# Engineering an antibody Fv against a DUF3343 protein

The starting design was an antibody Fv set against a DUF3343 domain-containing protein from Eubacteriales, with its heavy-chain CDR-H3 loop lying across a helix and reaching a neighbouring strand. All structures and outcomes described here, whether gains, losses or ties, were computed rather than measured.

Target sequence: MDYYLAIYSSVTLATRVQRQLGYEGENVGMLHTPRSISKGGCSYALRFKKNKLPIVKKVSEQLGIKIKGIYKEIGNDCYKAYEQV

Starting design: VH: EVQLVESGGGLVQPGGSLRLSCVASGLTSKAYTASWVRQAPGKGLEWVSAIISRDGNTYYSDSVKGRFTISRDSSMNTLYLQMDSLRVEDTAVYFCARNDFPNDYVIESSIMFFEYWGQGTLVTVSS VL: QSVVTQPPSVSAAPGQKVTISCSGGSFGSSNSFASWYQQLPGTAPKLLIYDNFFRPSGIPDRFSGSKSGTSATLDITGLQTGDEADYYCGTDDDNGETYVFGGGTKLTVL

In silico complex, binder last:
Amino acid sequence: MDYYLAIYSSVTLATRVQRQLGYEGENVGMLHTPRSISKGGCSYALRFKKNKLPIVKKVSEQLGIKIKGIYKEIGNDCYKAYEQV
Amino acid sequence: EVQLVESGGGLVQPGGSLRLSCVASGLTSKAYTASWVRQAPGKGLEWVSAIISRDGNTYYSDSVKGRFTISRDSSMNTLYLQMDSLRVEDTAVYFCARNDFPNDYVIESSIMFFEYWGQGTLVTVSS
Amino acid sequence: QSVVTQPPSVSAAPGQKVTISCSGGSFGSSNSFASWYQQLPGTAPKLLIYDNFFRPSGIPDRFSGSKSGTSATLDITGLQTGDEADYYCGTDDDNGETYVFGGGTKLTVL
């Protein structure tokens, strides 16, 4: 259960980060930002295991793409919550 | 090895029609953007049209909108450009170009850049 | 936001460095991303740089890209006679629905 979300302001920005991670051999998931942590707009999150956080940050920084927030996934299969880190 | 091979170019009169084809090989991604880019003799590159693999959305430059139609066959290995109402200024080498995504999660309808290029097919529109 | 400007030509001697600029209003936002293409005489274009900075596999590191303000830059170091070509920058719009190339820069290696 060591999954993190990195939030981006648009699907286009999230896709550019995801694409570059894929070229560097790192597959990460993408989803709509959960409503519990959304700030009232459509936004997209990359979802990845904790150990990928450093490279997600590195690629985002190299592209000049701001991460709006980073959240840790908490809970089990029946109930998920998010804690900002 | 990745190959994009264009065909269907030739000589046509103004007002005529041509259909270009581009066959792709050596590419396994299910998520890609495919484009036509043209270059008039002695001139620069001009983006013409694109199609997004996931949703089939199509986009066109203002110079060809309403006259050209991009499409692909369901096998996802052939790209087409139907060119109608051709004008002398459409004379160019037409390149097929692709941007392939390493992830199956590409949600965005997006032209980003052109990773793979064919060698081009010449279209000449002349009386 | 559809016009992208490049110098029409640049030249330098073998072994030297050249810088080719690419500018337009499209590069003034945090969402702007430049790509660079090399077109050797009589050939198709080849991607050199994508997303401002990255090189595809097989592109030597003497080709590098950067972006600042409203412009993007391609640097070529250690010039070789085989680098004599036309160089194009390009960028998508904010939605990725259209694409524009710069007018191209002819590099002459003297």

Binder residues carry H: or L: for the heavy or light chain and are numbered sequentially along each, not by an antibody scheme. Unprefixed residues belong to the target.

On the helix, Arg19 lay against H:Phe101, H:Pro102 and H:Phe113 and formed a salt bridge with H:Glu115, while Arg16 paired with L:Asp51 and L:Asp92. Light-chain aromatics covered Leu13, Gln20, Leu63 and Ile65, and H:Ile107 reached Met30 on the strand.

## Trial 1

The first edit was H:glutamate 108 to glycine, at a CDR-H3 position that only grazed Thr15. It was predicted to impair binding and was dropped. No reliable pose emerged, though glycine may have loosened the loop.

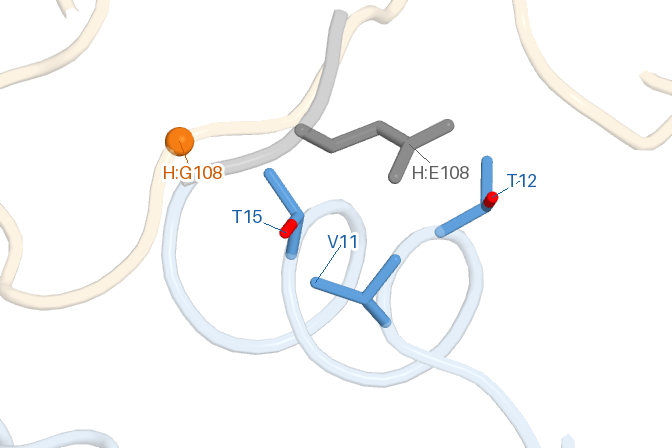
H:glutamate 108 to glycine near Val11, Thr12 and Thr15, with the old side chain gray, the new orange and the target blue. Each close-up shows one of several predicted models, with close polar atoms joined by dashes; the text follows the consensus of the predictions, so the two can differ.

## Trial 2

The edit H:tyrosine 105 to aspartate replaced a ring resting on Gly29. The variant ranked better and became the working design. Aspartate hydrogen-bonded to Gln18, suggesting that a small polar group suited this spot better than a ring.

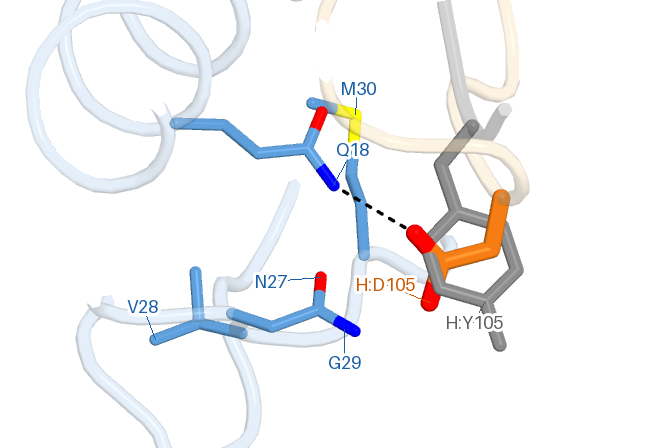
H:tyrosine 105 to aspartate near Gln18 and Gly29.

## Trial 3

Changing L:aspartate 92 to asparagine neutralized a CDR-L3 side chain salt-bridged to Arg16. Predicted binding was essentially unchanged, so the edit was not kept. L:Asn31 lost contact with Leu13, but the new amide hydrogen-bonded to Arg16, apparently an adequate substitute for the charge.

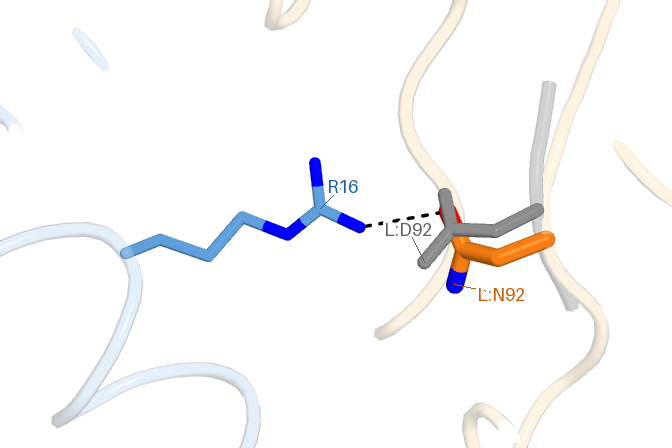
L:aspartate 92 to asparagine beside Arg16.

## Trial 4

This trial combined H:aspartate 100 to tyrosine, H:glutamate 108 to glutamine, H:methionine 112 to aspartate and L:phenylalanine 33 to leucine. The old residues had, respectively, hydrogen-bonded through the backbone to Arg19, touched Val11, lain against Thr15 and Arg16, and covered Leu13, Arg16, Leu63 and Ile65.

The variant was expected to be a far weaker binder and was discarded. It could not be placed confidently, and no single edit could be blamed.

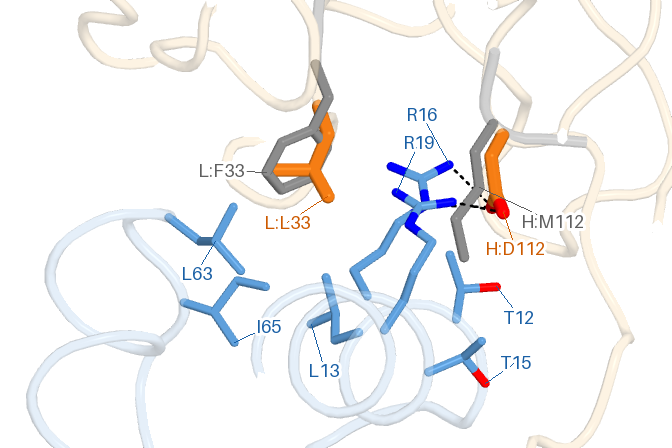
L:phenylalanine 33 to leucine and H:methionine 112 to aspartate near Leu13, Arg16 and Arg19.

## Trial 5

The edits were H:proline 102 to histidine, H:valine 106 to glutamine, H:isoleucine 107 to phenylalanine and H:glutamate 115 to methionine. Proline had rested on Gly22, valine had brushed Thr15 and Gln18, isoleucine had met Met30 and Leu31, and glutamate had bonded to Arg19 and Tyr23.

The combination ranked far worse and was rejected. Its pose was uncertain, but losing a loop-stiffening proline and a salt bridge together may have contributed.

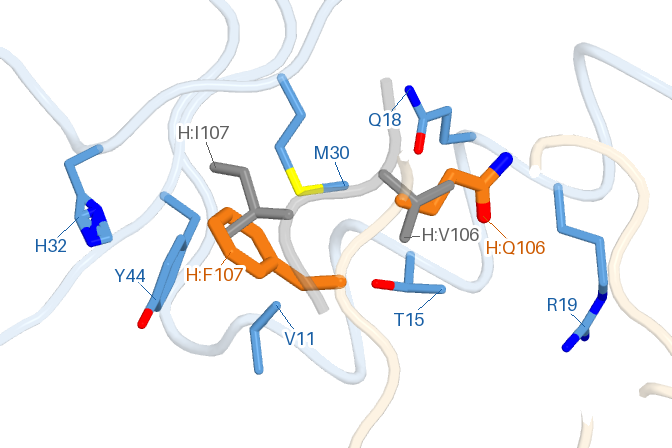
H:isoleucine 107 to phenylalanine and H:valine 106 to glutamine near Gln18, Met30 and Tyr44.

## Trial 6

Next came H:isoleucine 107 to leucine, H:serine 109 to valine, H:methionine 112 to aspartate and L:serine 30 to glutamate. Isoleucine had contacted Met30 and Leu31, and methionine Thr15 and Arg16; neither serine had a lasting contact.

Together they were predicted to improve binding and entered the working design. H:Leu107 settled against Met30 and Tyr44, and H:Asp112 formed salt bridges with Arg16 and Arg19, while the other new residues made no persistent contact. An acid between the arginines was a plausible source of the gain, though it was not tested alone.

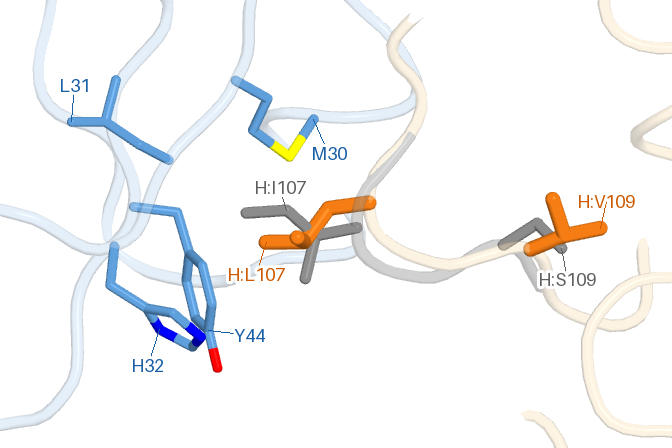
H:isoleucine 107 to leucine and H:serine 109 to valine, with Met30, Leu31 and Tyr44.

## Trial 7

The edit H:leucine 107 to phenylalanine enlarged the side chain lying on Met30 and Tyr44. It ranked about the same, and leucine stayed. The ring also reached Leu31 and His32, so this surface seemed to accept extra bulk without rewarding it.

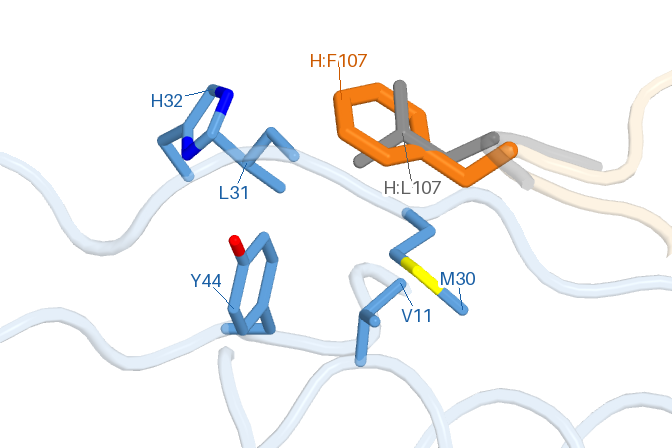
H:leucine 107 to phenylalanine near Met30, Leu31, His32 and Tyr44.

## Trial 8

The framework edit L:tyrosine 50 to leucine replaced a residue that hydrogen-bonded to Gln20 and lay against it and Tyr23. This was expected to reduce affinity sharply, and tyrosine was retained. Leucine scarcely reached Tyr23, and H:Asn99 lost its hydrogen bond to Arg19. The shorter side chain probably could supply neither the ring's surface nor its hydroxyl bond.

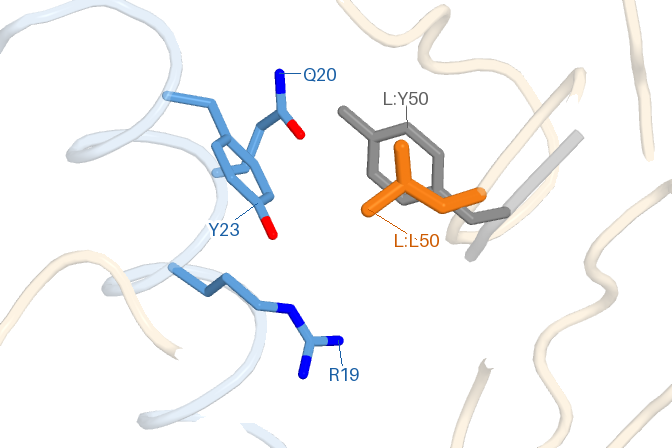
L:tyrosine 50 to leucine near Arg19, Gln20 and Tyr23.

## Trial 9

In CDR-L1, L:asparagine 31 to tyrosine altered a residue touching Leu13. The variant was expected to be a stronger binder and became the working design. Although L:Phe53 lost contact with Leu63, tyrosine covered Leu13 and Ile65 and hydrogen-bonded to the Lys66 backbone. Its ring probably buried more of this hydrophobic patch.

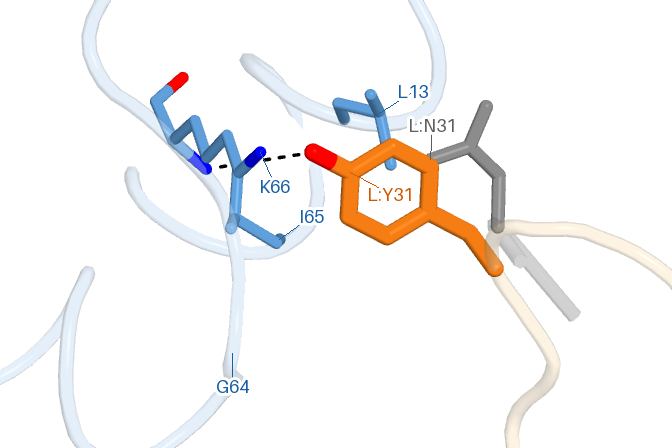
L:asparagine 31 to tyrosine near Leu13, Ile65 and Lys66.

## Trial 10

The edits H:phenylalanine 101 to asparagine and H:phenylalanine 113 to isoleucine replaced rings lying against Arg19, the former also against Thr15. The pair ranked worse and was set aside. Isoleucine still met Arg19, but asparagine only skimmed the helix, and H:Asn99 lost its bond to that arginine. Broad rings may have supported the long arginine side chain better.

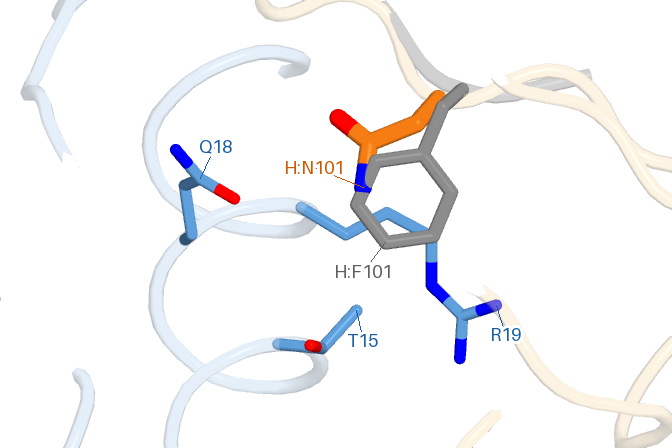
H:phenylalanine 101 to asparagine near Thr15, Gln18 and Arg19.

## Trial 11

The edit H:glutamate 108 to glycine returned, with glutamate now touching Val11 and bonding to Thr15 through its backbone. Predicted affinity hardly moved, and the working design stood. Glycine made only glancing contact with both. The contrast with trial 1 suggested that its effect depended on the surrounding sequence.

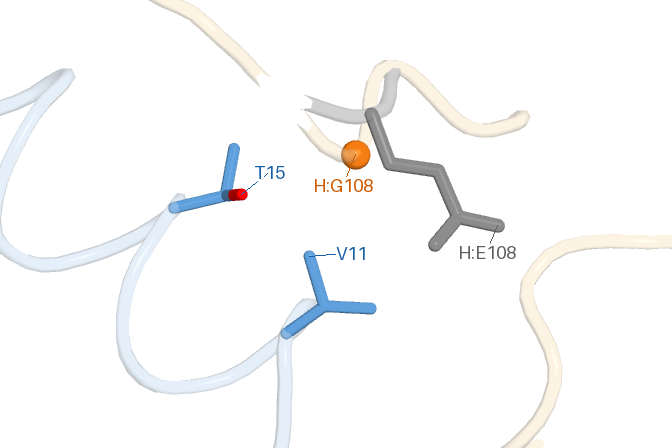
H:glutamate 108 to glycine beside Val11 and Thr15.

## Trial 12

This trial paired H:asparagine 99 to leucine with L:phenylalanine 53 to valine. Asparagine had hydrogen-bonded to Arg19, and phenylalanine had rested on Gln62. The edits were expected to enhance affinity, and both were kept.

The new side chains hardly touched the target, and H:Glu108 lost its bond to Thr15. However, H:Asp112 now packed against Arg16 and Arg19, and L:Asp51 against Arg16, so the benefit may have been indirect.

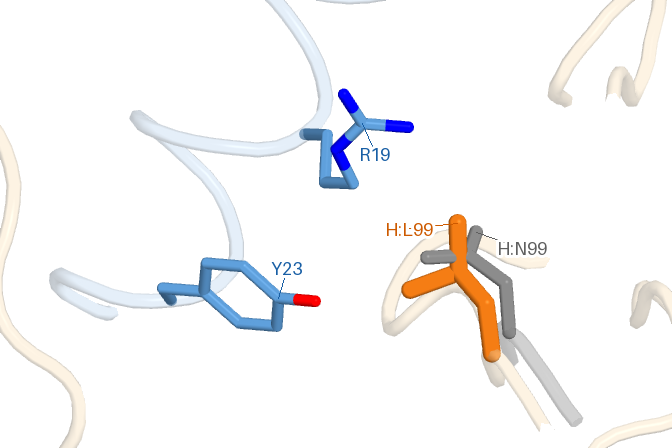
H:asparagine 99 to leucine near Arg19 and Tyr23.

## Trial 13

The edit H:aspartate 105 to valine replaced an acid by then only brushing Gln18, Val28, Gly29 and Met30. It was predicted to impair binding, so aspartate remained. Valine grazed only Gln18; elsewhere, H:Asp100 gained a backbone bond to Tyr23 and L:Asp51 lost packing against Arg16. With tyrosine also ranking below aspartate, this partly exposed site seemed to prefer a small polar residue.

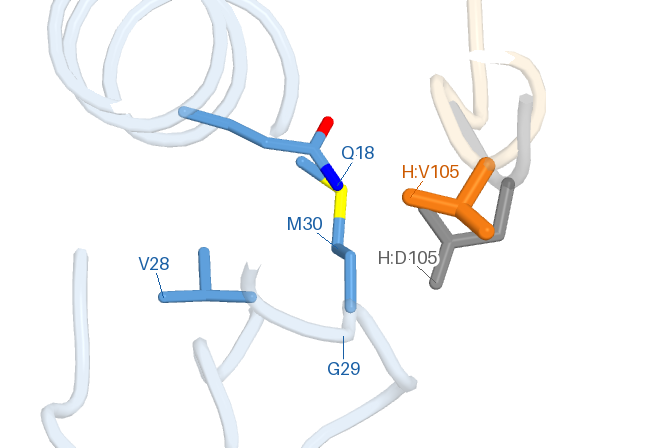
H:aspartate 105 to valine near Gln18, Val28, Gly29 and Met30.

## Trial 14

Here H:glutamate 108 to glycine joined L:aspartate 92 to asparagine. Glutamate had touched Val11, and aspartate had salt-bridged Arg16. The pair ranked better and was carried forward.

Glycine's backbone hydrogen-bonded to Thr15 and asparagine to Arg16, though L:Asp51 lost packing against that arginine. Neither edit had helped alone in earlier designs, and the contacts did not fully explain the gain.

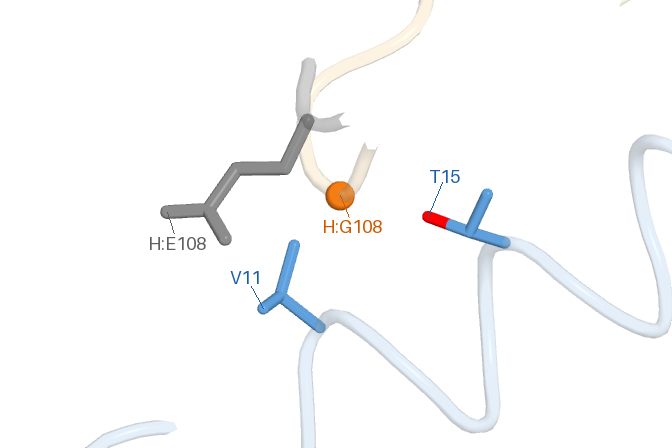
H:glutamate 108 to glycine, with Val11 and Thr15.

## Trial 15

The edits were H:asparagine 103 to aspartate and H:aspartate 112 to serine. Asparagine had lain against Gln18 and bonded to its backbone, while aspartate had bridged Arg16 and Arg19. Predicted binding stayed about level, and neither was adopted. H:Asp103 made only faint contacts, but H:Ser112 hydrogen-bonded to Arg19, suggesting that the salt bridges were not indispensable.

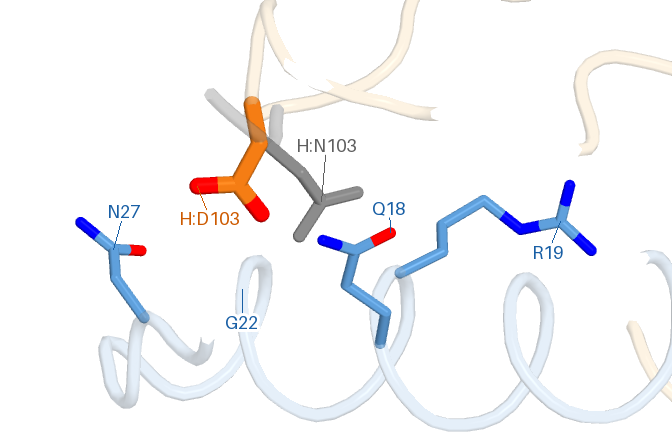
H:asparagine 103 to aspartate near Gln18, Gly22 and Asn27.

## Trial 16

Changing L:phenylalanine 33 to tyrosine added a hydroxyl to the ring covering Leu13, Arg16, Leu63 and Ile65. The variant was expected to bind about equally well, and phenylalanine stayed. Tyrosine gained a hydrogen bond to the Leu63 backbone but lost Leu13, apparently an even trade.

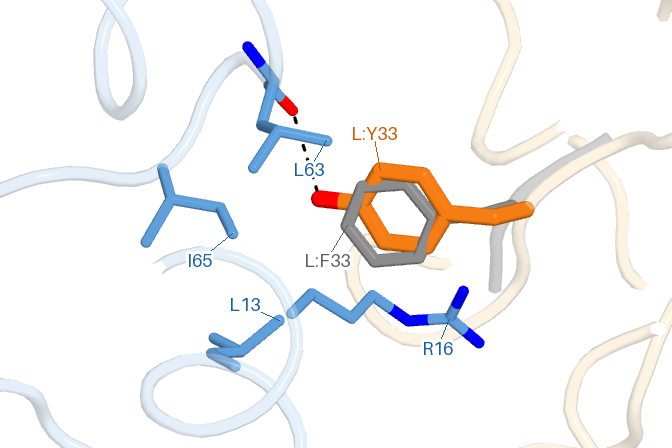
L:phenylalanine 33 to tyrosine near Leu13, Arg16, Leu63 and Ile65.

## Trial 17

This trial combined H:glycine 108 to threonine, L:phenylalanine 33 to tryptophan, L:tyrosine 50 to phenylalanine and L:asparagine 92 to tyrosine. Glycine, tyrosine and asparagine had hydrogen-bonded to Thr15, Gln20 and Arg16, respectively, and phenylalanine had covered the patch around Leu13.

The set was predicted to impair binding severely and was discarded. Threonine touched Val11 and tryptophan bonded to the Leu63 backbone, but the original hydrogen bonds vanished. Their combined loss was a likely cause.

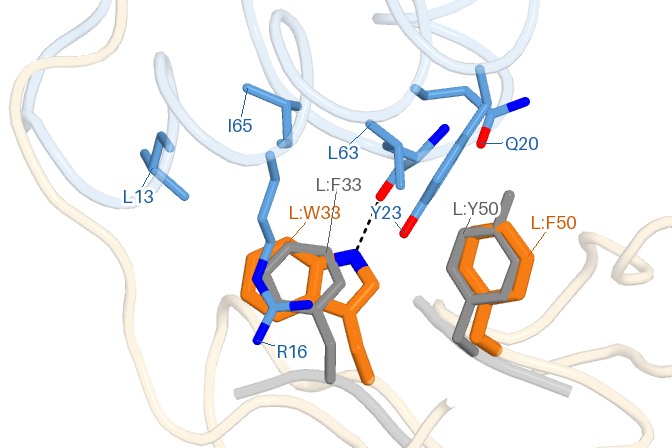
L:phenylalanine 33 to tryptophan and L:tyrosine 50 to phenylalanine near Leu13, Gln20, Tyr23 and Leu63.

## What the target wants

The best design came from trial 14. It ranked far better than the start and had a confidently predicted interface.

Final design: VH: EVQLVESGGGLVQPGGSLRLSCVASGLTSKAYTASWVRQAPGKGLEWVSAIISRDGNTYYSDSVKGRFTISRDSSMNTLYLQMDSLRVEDTAVYFCARLDFPNDDVLGVSIDFFEYWGQGTLVTVSS VL: QSVVTQPPSVSAAPGQKVTISCSGGSFGSEYSFASWYQQLPGTAPKLLIYDNVFRPSGIPDRFSGSKSGTSATLDITGLQTGDEADYYCGTNDDNGETYVFGGGTKLTVL

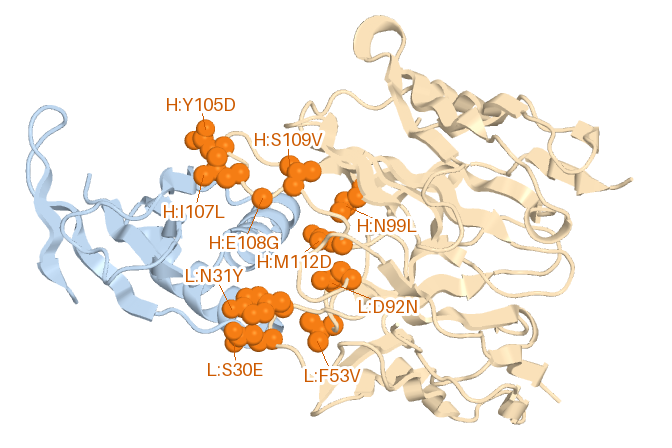
The final complex, with the target pale blue, the binder pale orange and side chains that differ from the start as orange spheres.

The predictions favored an interface centred on Arg16 and Arg19. Acids at H:112 and L:51 paired with both, H:Phe101 and H:Phe113 flanked Arg19, and L:Asn92 hydrogen-bonded to Arg16. Neutral polar partners seemed acceptable at L:92 and H:112.

Around this centre, they favored aromatics at L:31 and L:33 over Leu13 and its hydrophobic neighbours, tyrosine at L:50 against Gln20 and Tyr23, leucine or phenylalanine at H:107 on Met30 and Tyr44, and aspartate at H:105. Glycine at H:108 suited Thr15 only in some sequence contexts.

They disfavored leucine at L:50, valine or tyrosine at H:105, replacing both rings beside Arg19, and giving up several polar contacts at once.